# Binder design against Pseudomonas damage-inducible protein DinB

Target sequence: MNYFLAQALNNQWANHRLLDACAQLSEAEYEAPRTGFFPSIQATLCHILEVDRYYLTALEGDRDGQIKDFSETLAFAQLKQSQTQTDQRLVAFCETLREKDLARCVELVRVDDVVRERIDRLLLHLFEHQIHHRGQVHSMLSGTGIKPPQLDEFFLDCDRTFRQDEEQQLQFNETTVWQDYRPD

Starting minibinder: MSLSGEAEREVRRMLREIRRLIEAGDEYAAYELAKKLLRRYGRDMDVRRRLARVLRTPKGQRLRQYISRLS

Modelled complex:
């Protein structure tokens, strides 16, 4: 069972739900000041994307790309397109992942040094970071006219009735996420 | 690989402003300006070291965490 692929697929789906909800925001609501270190839905979503690209570029072994991935704050259409492409890139990376790769280190370029981190730990941190900041955006949506979407199901069987219409529309379900896994 | 005189003046101006923003508690503005500095000049190791020095204060610690990209 490739649990990192399962997480990447769920992450892609959770971002799909969140970005569909955020697409209903006016530009003013997307940019509006809100409580938090990242002071708007825009700033928070852009931070998620930037960190995703940074870690994914490191995971792919591209040292120079890490420096070049400092992005400007994006309008929503550009943010949605870029996050969607990055989620697909993360899924593709996890599809190639073998058990022997998990303990392999890659280089992280920091402000004034380069450090090495294990692939499995970077992936775990990437997913944790995503969940953390999606929660902040979910909370900020409560201050708008948009109902915050449910983001934390992870395709469990007990929640199937809440996602059946989306699964039919998107052709994406628990079999896709769990890869038809059967424990020994 | 030294910066041009104009680029060096811009780097100094940006680092001074980042420090001011940190001391004033405007962490998000400092964060955005630090990212801009790195986008423009981040391949220059001296610029990165100078930024790291600006971030090495008690008030700069949260910003350093966000900029360093490590938890």
């Amino acid at each position: 069972m490739n649990y990192f692929l399962a997480q990447a697929l769920n992450n892609q789906w959770a971002n799909h739900r969140l970005l569909d909800a955020c697409a209903q925001l006016s530009e003013a609501e997307y940019e509006a000041p809100r409580t938090g270190f990242f002071p708007s839905i825009q700033a928070t979503l852009c931070h998620i994307l930037e960190v995703d690209r940074y870690y994914l570029t490191a995971l792919e072994g591209d040292r120079d790309g890490q420096i070049k991935d400092f992005s400007e704050t994006l309008a929503f259409a550009q943010l949605k397109q870029s996050q969607t492409q990055t989620d697909q890139r993360l899924v593709a990376f996890c599809e190639t992942l073998r058990e022997k790769d998990l303990a392999r280190c890659v280089e992280l370029v920091r402000v004034d040094d380069v450090v090495r981190e294990r692939i499995d730990r970077l992936l775990l941190h990437l997913f944790e970071h995503q969940i953390h900041h999606r929660g902040q955006v979910h909370s900020m949506l409560s201050g708008t006219g948009i109902k915050p979407p449910q983001l934390d199901e992870f395709f469990l069987d007990c929640d199937r009735t809440f996602r059946q219409d989306e699964e039919q529309q998107l052709q994406f379900n628990e079999t896709t996420v769990w890869q038809d896994y059967r424990p020994d | 690989m030294s910066l041009s005189g104009e680029a060096e003046r811009e780097v100094r101006r940006m680092l001074r402003e980042i420090r001011r923003l940190i001391e004033a508690g405007d962490e998000y503005a400092a964060y955005e300006l630090a990212k801009k500095l790195l986008r423009r000049y981040g391949r220059d190791m001296d610029v990165r070291r100078r930024l790291a020095r600006v971030l090495r204060t008690p008030k700069g610690q949260r910003l350093r965490q966000y900029i360093s990209r490590l938890s």

All structures here were computed rather than measured, so every effect on binding is a prediction.

## Round 1: Y28R and R62F

Binder Y28, in helix 2, lay against target F38, P39 and A43, while binder R62, in helix 4, rested on target F37. The double replacement was inferior to the starting design by the score. No reliable complex emerged. Losing the tyrosine's fit on a nonpolar patch could explain this, but neither change was isolated.

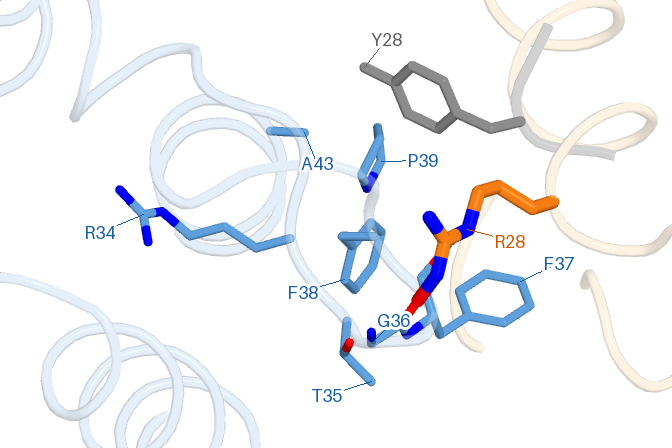
Y28R near target F37, F38, P39 and A43, with the old side chain gray, the new one orange and target residues blue. Throughout, dashed lines are the polar contacts of just the one model drawn; some don't hold up in repeat predictions, and the text doesn't count them.

## Round 2: R48Y

From helix 3, binder R48 touched target V111 and hydrogen-bonded to its backbone. The score placed the variant below the incumbent, still the starting design. Its binding mode was uncertain; tyrosine probably could not reproduce arginine's flexible reach to that backbone.

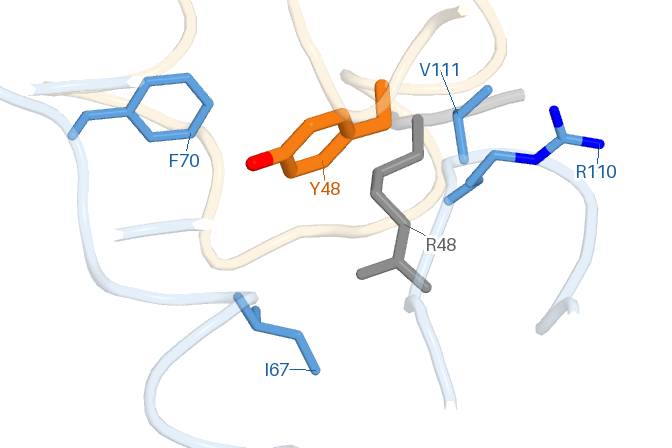
R48Y beside target R110 and V111.

## Round 3: R69K

Binder R69, in the C-terminal tail, formed a salt bridge with target E50, contacted Y54 and F70, and made a backbone hydrogen bond to Y55. Lysine was about equal by the score, and the incumbent stayed. K69 lay against target H125 instead, and binder L70 gained target F70, perhaps offsetting the lost contacts.

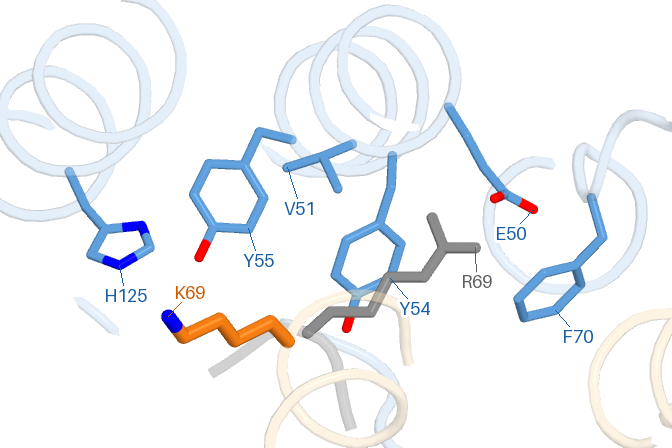
R69K among target E50, Y54, Y55, F70 and H125.

## Round 4: A52S and R69Y

Binder A52, in helix 3, sat against target D112, and binder R69 held its contacts around target E50. The pair left the score essentially unchanged and was not kept. S52 added a hydrogen bond to D112, Y69 only grazed target Y54, and binder Y31 lost its hydrogen bond to E50. Gains and losses may have cancelled, although the arginine again seemed dispensable.

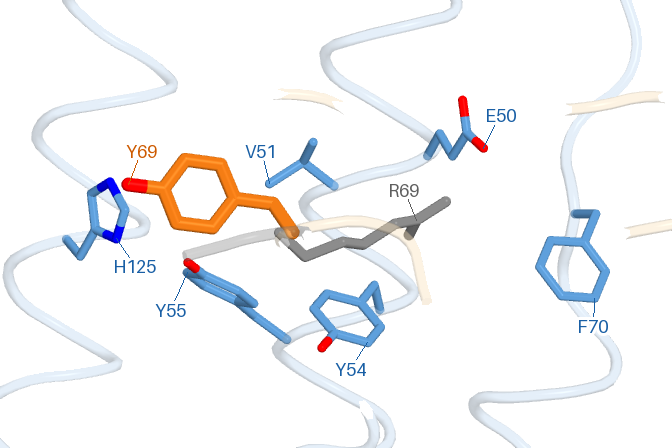
R69Y near target E50, Y54 and F70.

## Round 5: R62G

This replacement removed the binder side chain that rested on target F37. By the score, the variant was level with the incumbent, which remained. G62 made no lasting contact, suggesting that the arginine had contributed little.

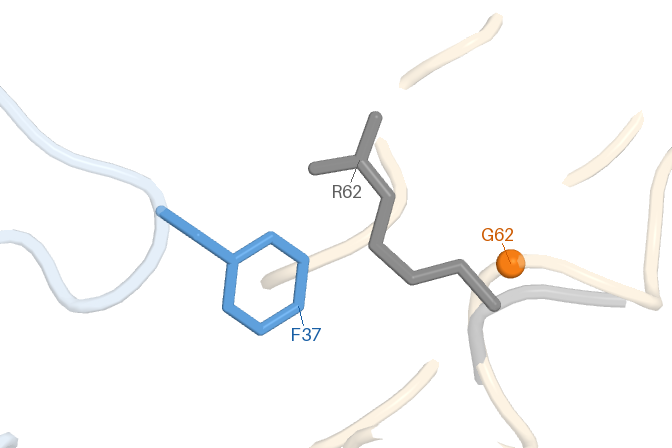
R62G beside target F37.

## Round 6: S68A

Binder S68, at the end of helix 4, made a backbone hydrogen bond to target Y54. Alanine proved neither superior nor inferior and was set aside. The bond survived, as expected of one that needed no serine hydroxyl.

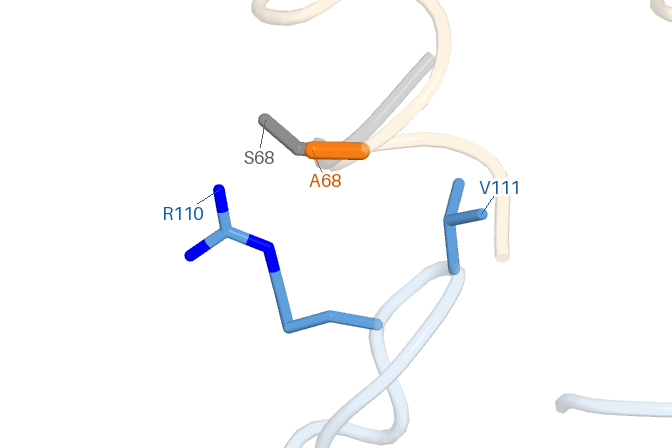
S68A near target R110 and V111.

## Round 7: Y28V and R62Y

Binder Y28 covered target F38, P39 and A43, and binder R62 met target F37. Together the replacements were inferior by the score, and the binder could not be placed with confidence. Since position 62 had tolerated glycine, losing Y28 was a plausible cause. However, both Y28 variants also put an aromatic ring at 62, which could itself have been harmful.

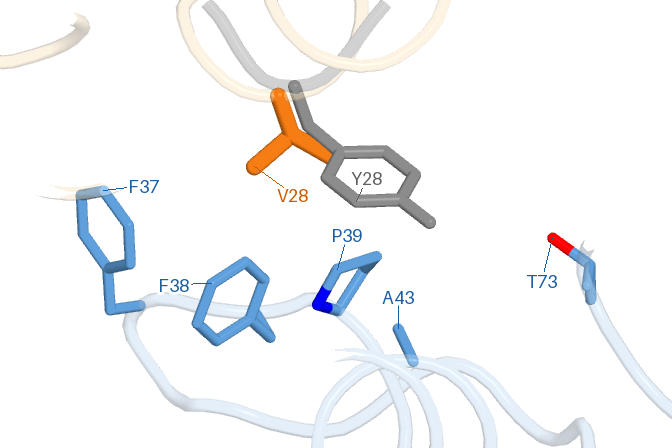
Y28V facing target F37, F38, P39 and A43.

## Round 8: S71V

The binder's last residue, S71, only brushed target H125. The score did not separate the variant from the incumbent, which was retained. V71 contacted target F70, R110 and V111 and made a backbone hydrogen bond to Y54. Binder R69 exchanged target Y54 for H125, while the binder's Y31 and M45 lost contacts with target E50 and D112, respectively. The rearrangement apparently cost as much as it gained.

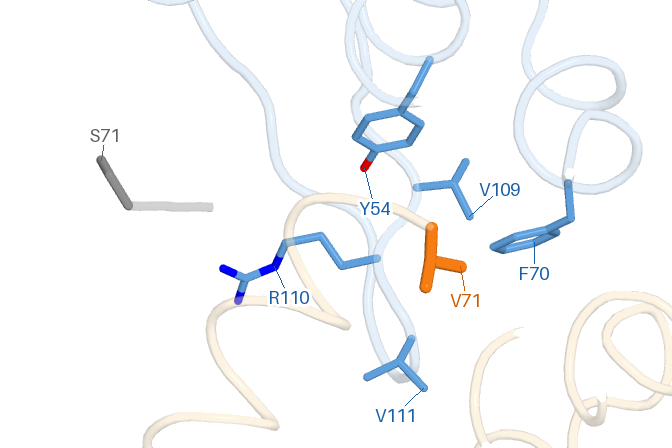
S71V near target Y54, F70, R110 and V111, with the old binder overlaid on the new pose.

## Round 9: E32D and L51E

Binder E32, in helix 2, grazed target T73, and binder L51, in helix 3, lightly met target V111. This combination was inferior by the score. No dependable pose was found. A carboxylate at 51 may have been poorly suited to the nonpolar V111 and acidic D112 nearby, or may have disturbed the binder's fold.

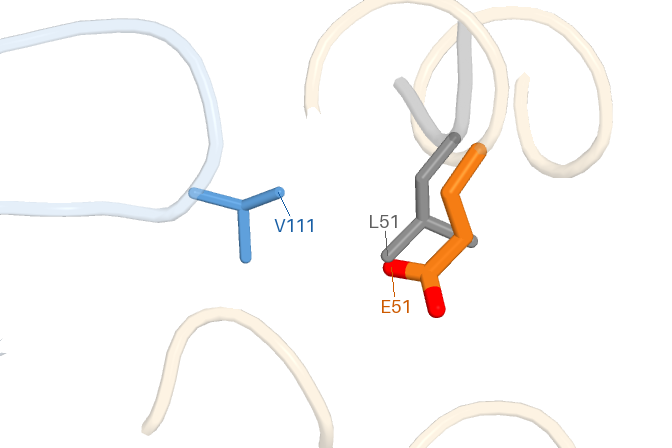
L51E beside target V111.

## Round 10: E32D

Here only binder E32, with its marginal contact to target T73, was replaced. The result matched the incumbent by the score and was not adopted. The shorter aspartate had no consistent partner on the target. Its harmlessness pointed to L51E as the likely cause of the previous loss.

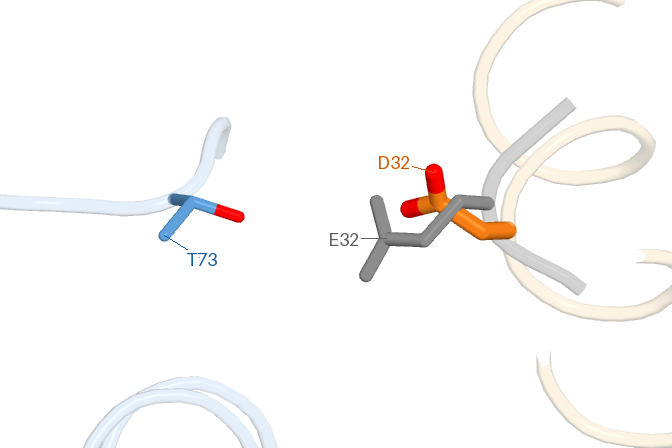
E32D beside target T73.

## Round 11: Y41F and L70F

Binder Y41, in helix 2, had no persistent target contact, while binder L70, in the tail, lay against target L108 and R110. No real difference appeared in the score, so the incumbent stood. F41 stayed off the interface. F70 of the binder met target Y54, R110 and V111, but binder I67 lost V111, suggesting that nonpolar contact had merely been redistributed.

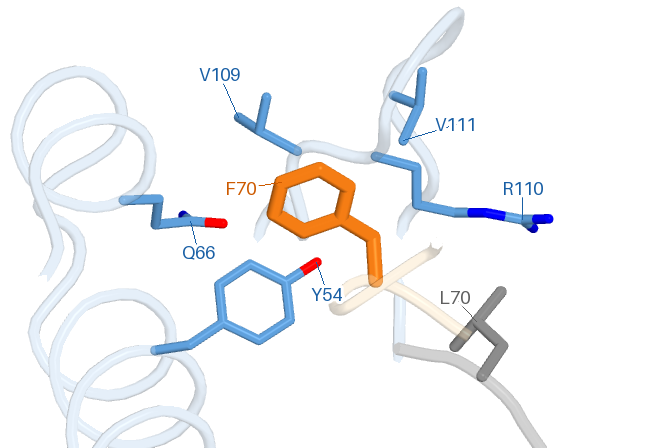
L70F among target Y54, R110 and V111, with the old binder superposed on the new pose.

## Round 12: S68D

Binder S68 still contributed its backbone hydrogen bond to target Y54. The aspartate variant was superior by the score and became the incumbent. D68 lay against target R110, formed a salt bridge with it and hydrogen-bonded to the V111 backbone. Binder R64 also gained target V111 and a salt bridge to D112, despite approaching the like-charged R110. Charge pairing with this loop, which alanine could not offer, probably explained the gain.

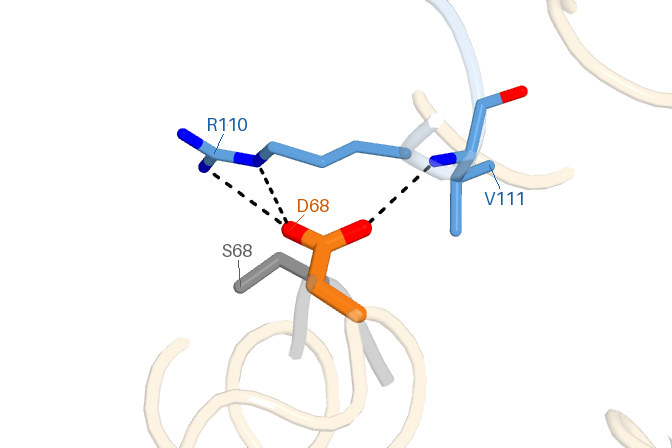
S68D beside target R110 and V111.

## Round 13: Y66N

In the new incumbent, binder Y66 of helix 4 rested on target F37 and F38. Asparagine was inferior by the score. N66 scarcely reached F37, and the binder's tail lost contacts with target Y55, Q66 and F70. A small polar amide was presumably a poor substitute for a ring against two phenylalanines.

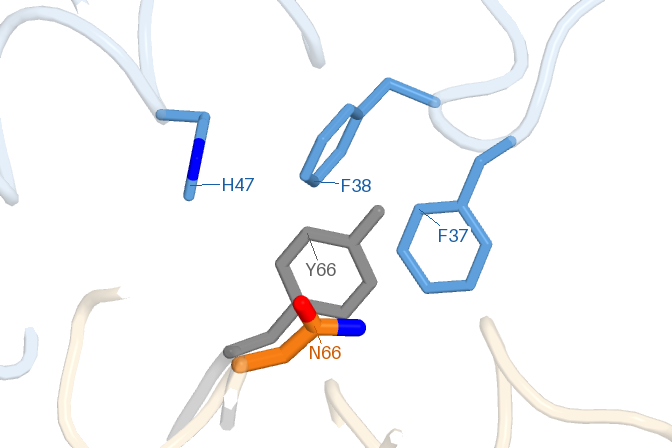
Y66N near target F37, F38 and H47.

## Round 14: E6A and E32R

Binder E6, in helix 1, had no regular target partner, and binder E32 skimmed target T73. The score rated the pair superior, and both replacements were carried forward. A6 remained off the interface and R32 still only skimmed T73, while binder Y28 lost target A43 and binder Y31 its hydrogen bond to target E50. These contacts did not explain the gain. A more positive binder might suit this acidic target, but neither replacement could be credited alone.

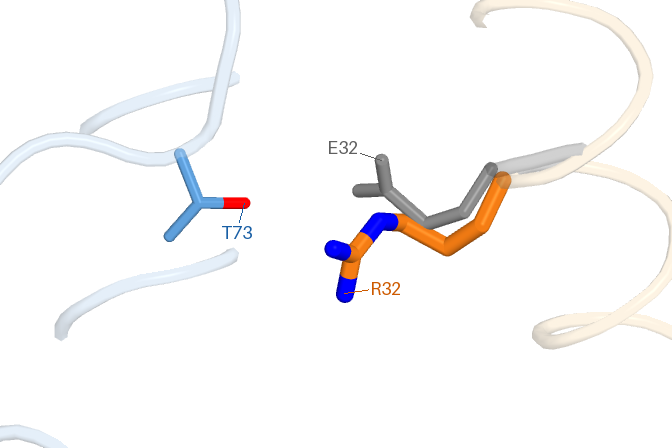
E32R beside target T73.

## Round 15: L38F

Binder L38, in helix 2, made only light contact with target F70 and V111. With phenylalanine, the design was inferior by the score. The ring reached target I67, R110 and V111. Binder R39 gained target K68 and a salt bridge to E50, and binder R43 bonded to the target I67 backbone, but binder Y66 lost target F38. The added bulk may have shifted the binder off the aromatic patch.

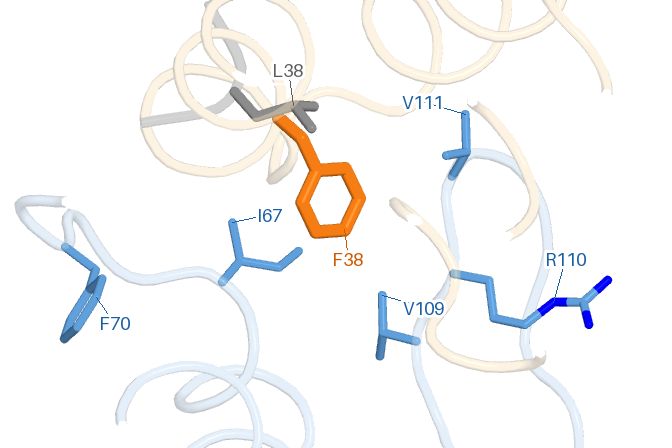
L38F among target I67, F70, R110 and V111.

## Round 16: A52H

The methyl group of binder A52 sat against target D112. Histidine was far inferior by the score. H52 touched and hydrogen-bonded to D112, and the binder's K35 and Y66 gained contacts with target S71 and H47, respectively. However, binder L51 lost target V111 and binder R64 lost its salt bridge to D112. The ring probably crowded a loop that had accommodated the smaller serine.

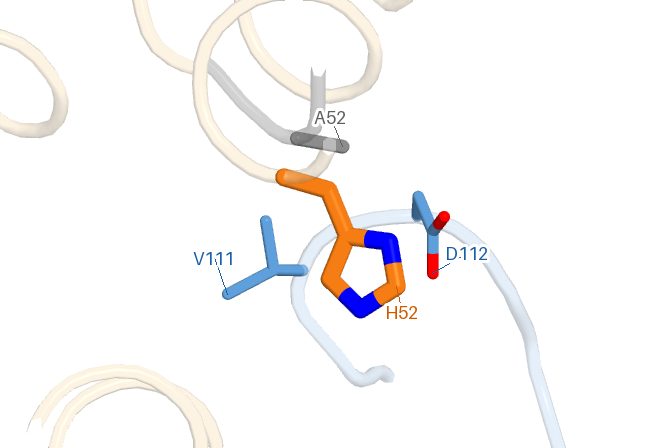
A52H beside target V111 and D112.

## Round 17: L70R

Binder L70 now lay against target Y55. Arginine was superior by the score and was carried into the incumbent. R70 itself only came close to target R110, a normally unfavorable pairing of like charges. Elsewhere, binder R69 regained its salt bridge to target E50, and binder K35 hydrogen-bonded to the target S71 backbone. The benefit may therefore have been indirect, through a repositioned tail.

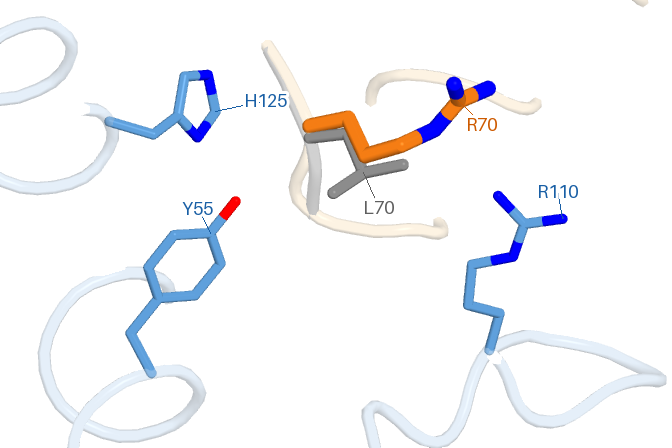
L70R near target Y55, R110 and H125.

## Round 18: E10D

Binder E10, in helix 1, had no sustained contact with the target. The variant was comparable by the score, leaving the incumbent in place. D10 was likewise unengaged, although binder R69 settled against target E50. Shortening an acid away from the interface apparently mattered little.

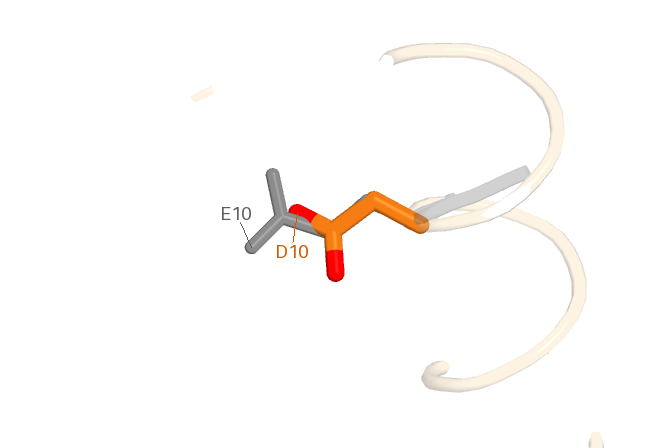
E10D, with no target residue close enough to be drawn.

## The final design and what the target favors

The best design came from round 17 and carried E6A, E32R, S68D and L70R. It was far superior to the start by the score, with a confidently predicted interface.

Final sequence: MSLSGAAEREVRRMLREIRRLIEAGDEYAAYRLAKKLLRRYGRDMDVRRRLARVLRTPKGQRLRQYIDRRS

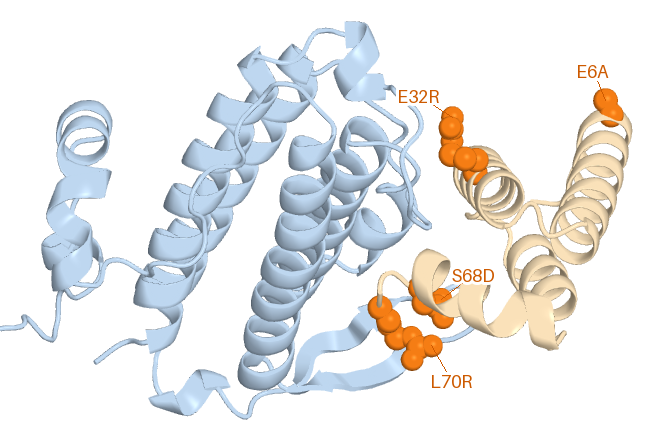
The final complex, with the target pale blue, the binder pale orange and side chains differing from the start shown as orange spheres.

The predictions favored aromatic cover for target F37 and F38, supplied by binder Y28, Y31 and Y66. The evidence was clearest for Y66, since Y28 was never replaced alone and Y31 was untested.

At the target's R110–D113 loop, they favored matched charges around nonpolar contacts. Binder D68 paired with target R110, binder R64 paired with target D112 and D113, and binder R48 bonded to the loop's backbone. The binder's L51 and I67 flanked target V111, and position 52 appeared to need a small side chain.

Binder K35 and R69 paired with target E50, and binder R39 with target E72, although R69 was replaceable in the starting design. Arginine at binder position 70 was preferred to leucine, and A6 with R32 was favored as a pair.

The models argued against bulkier rings at binder positions 38 and 52, tyrosine at 48, a small polar residue at 66 and, probably, an acid at 51. New contacts tended not to help when they displaced existing ones on the target's two phenylalanines or its charged loop.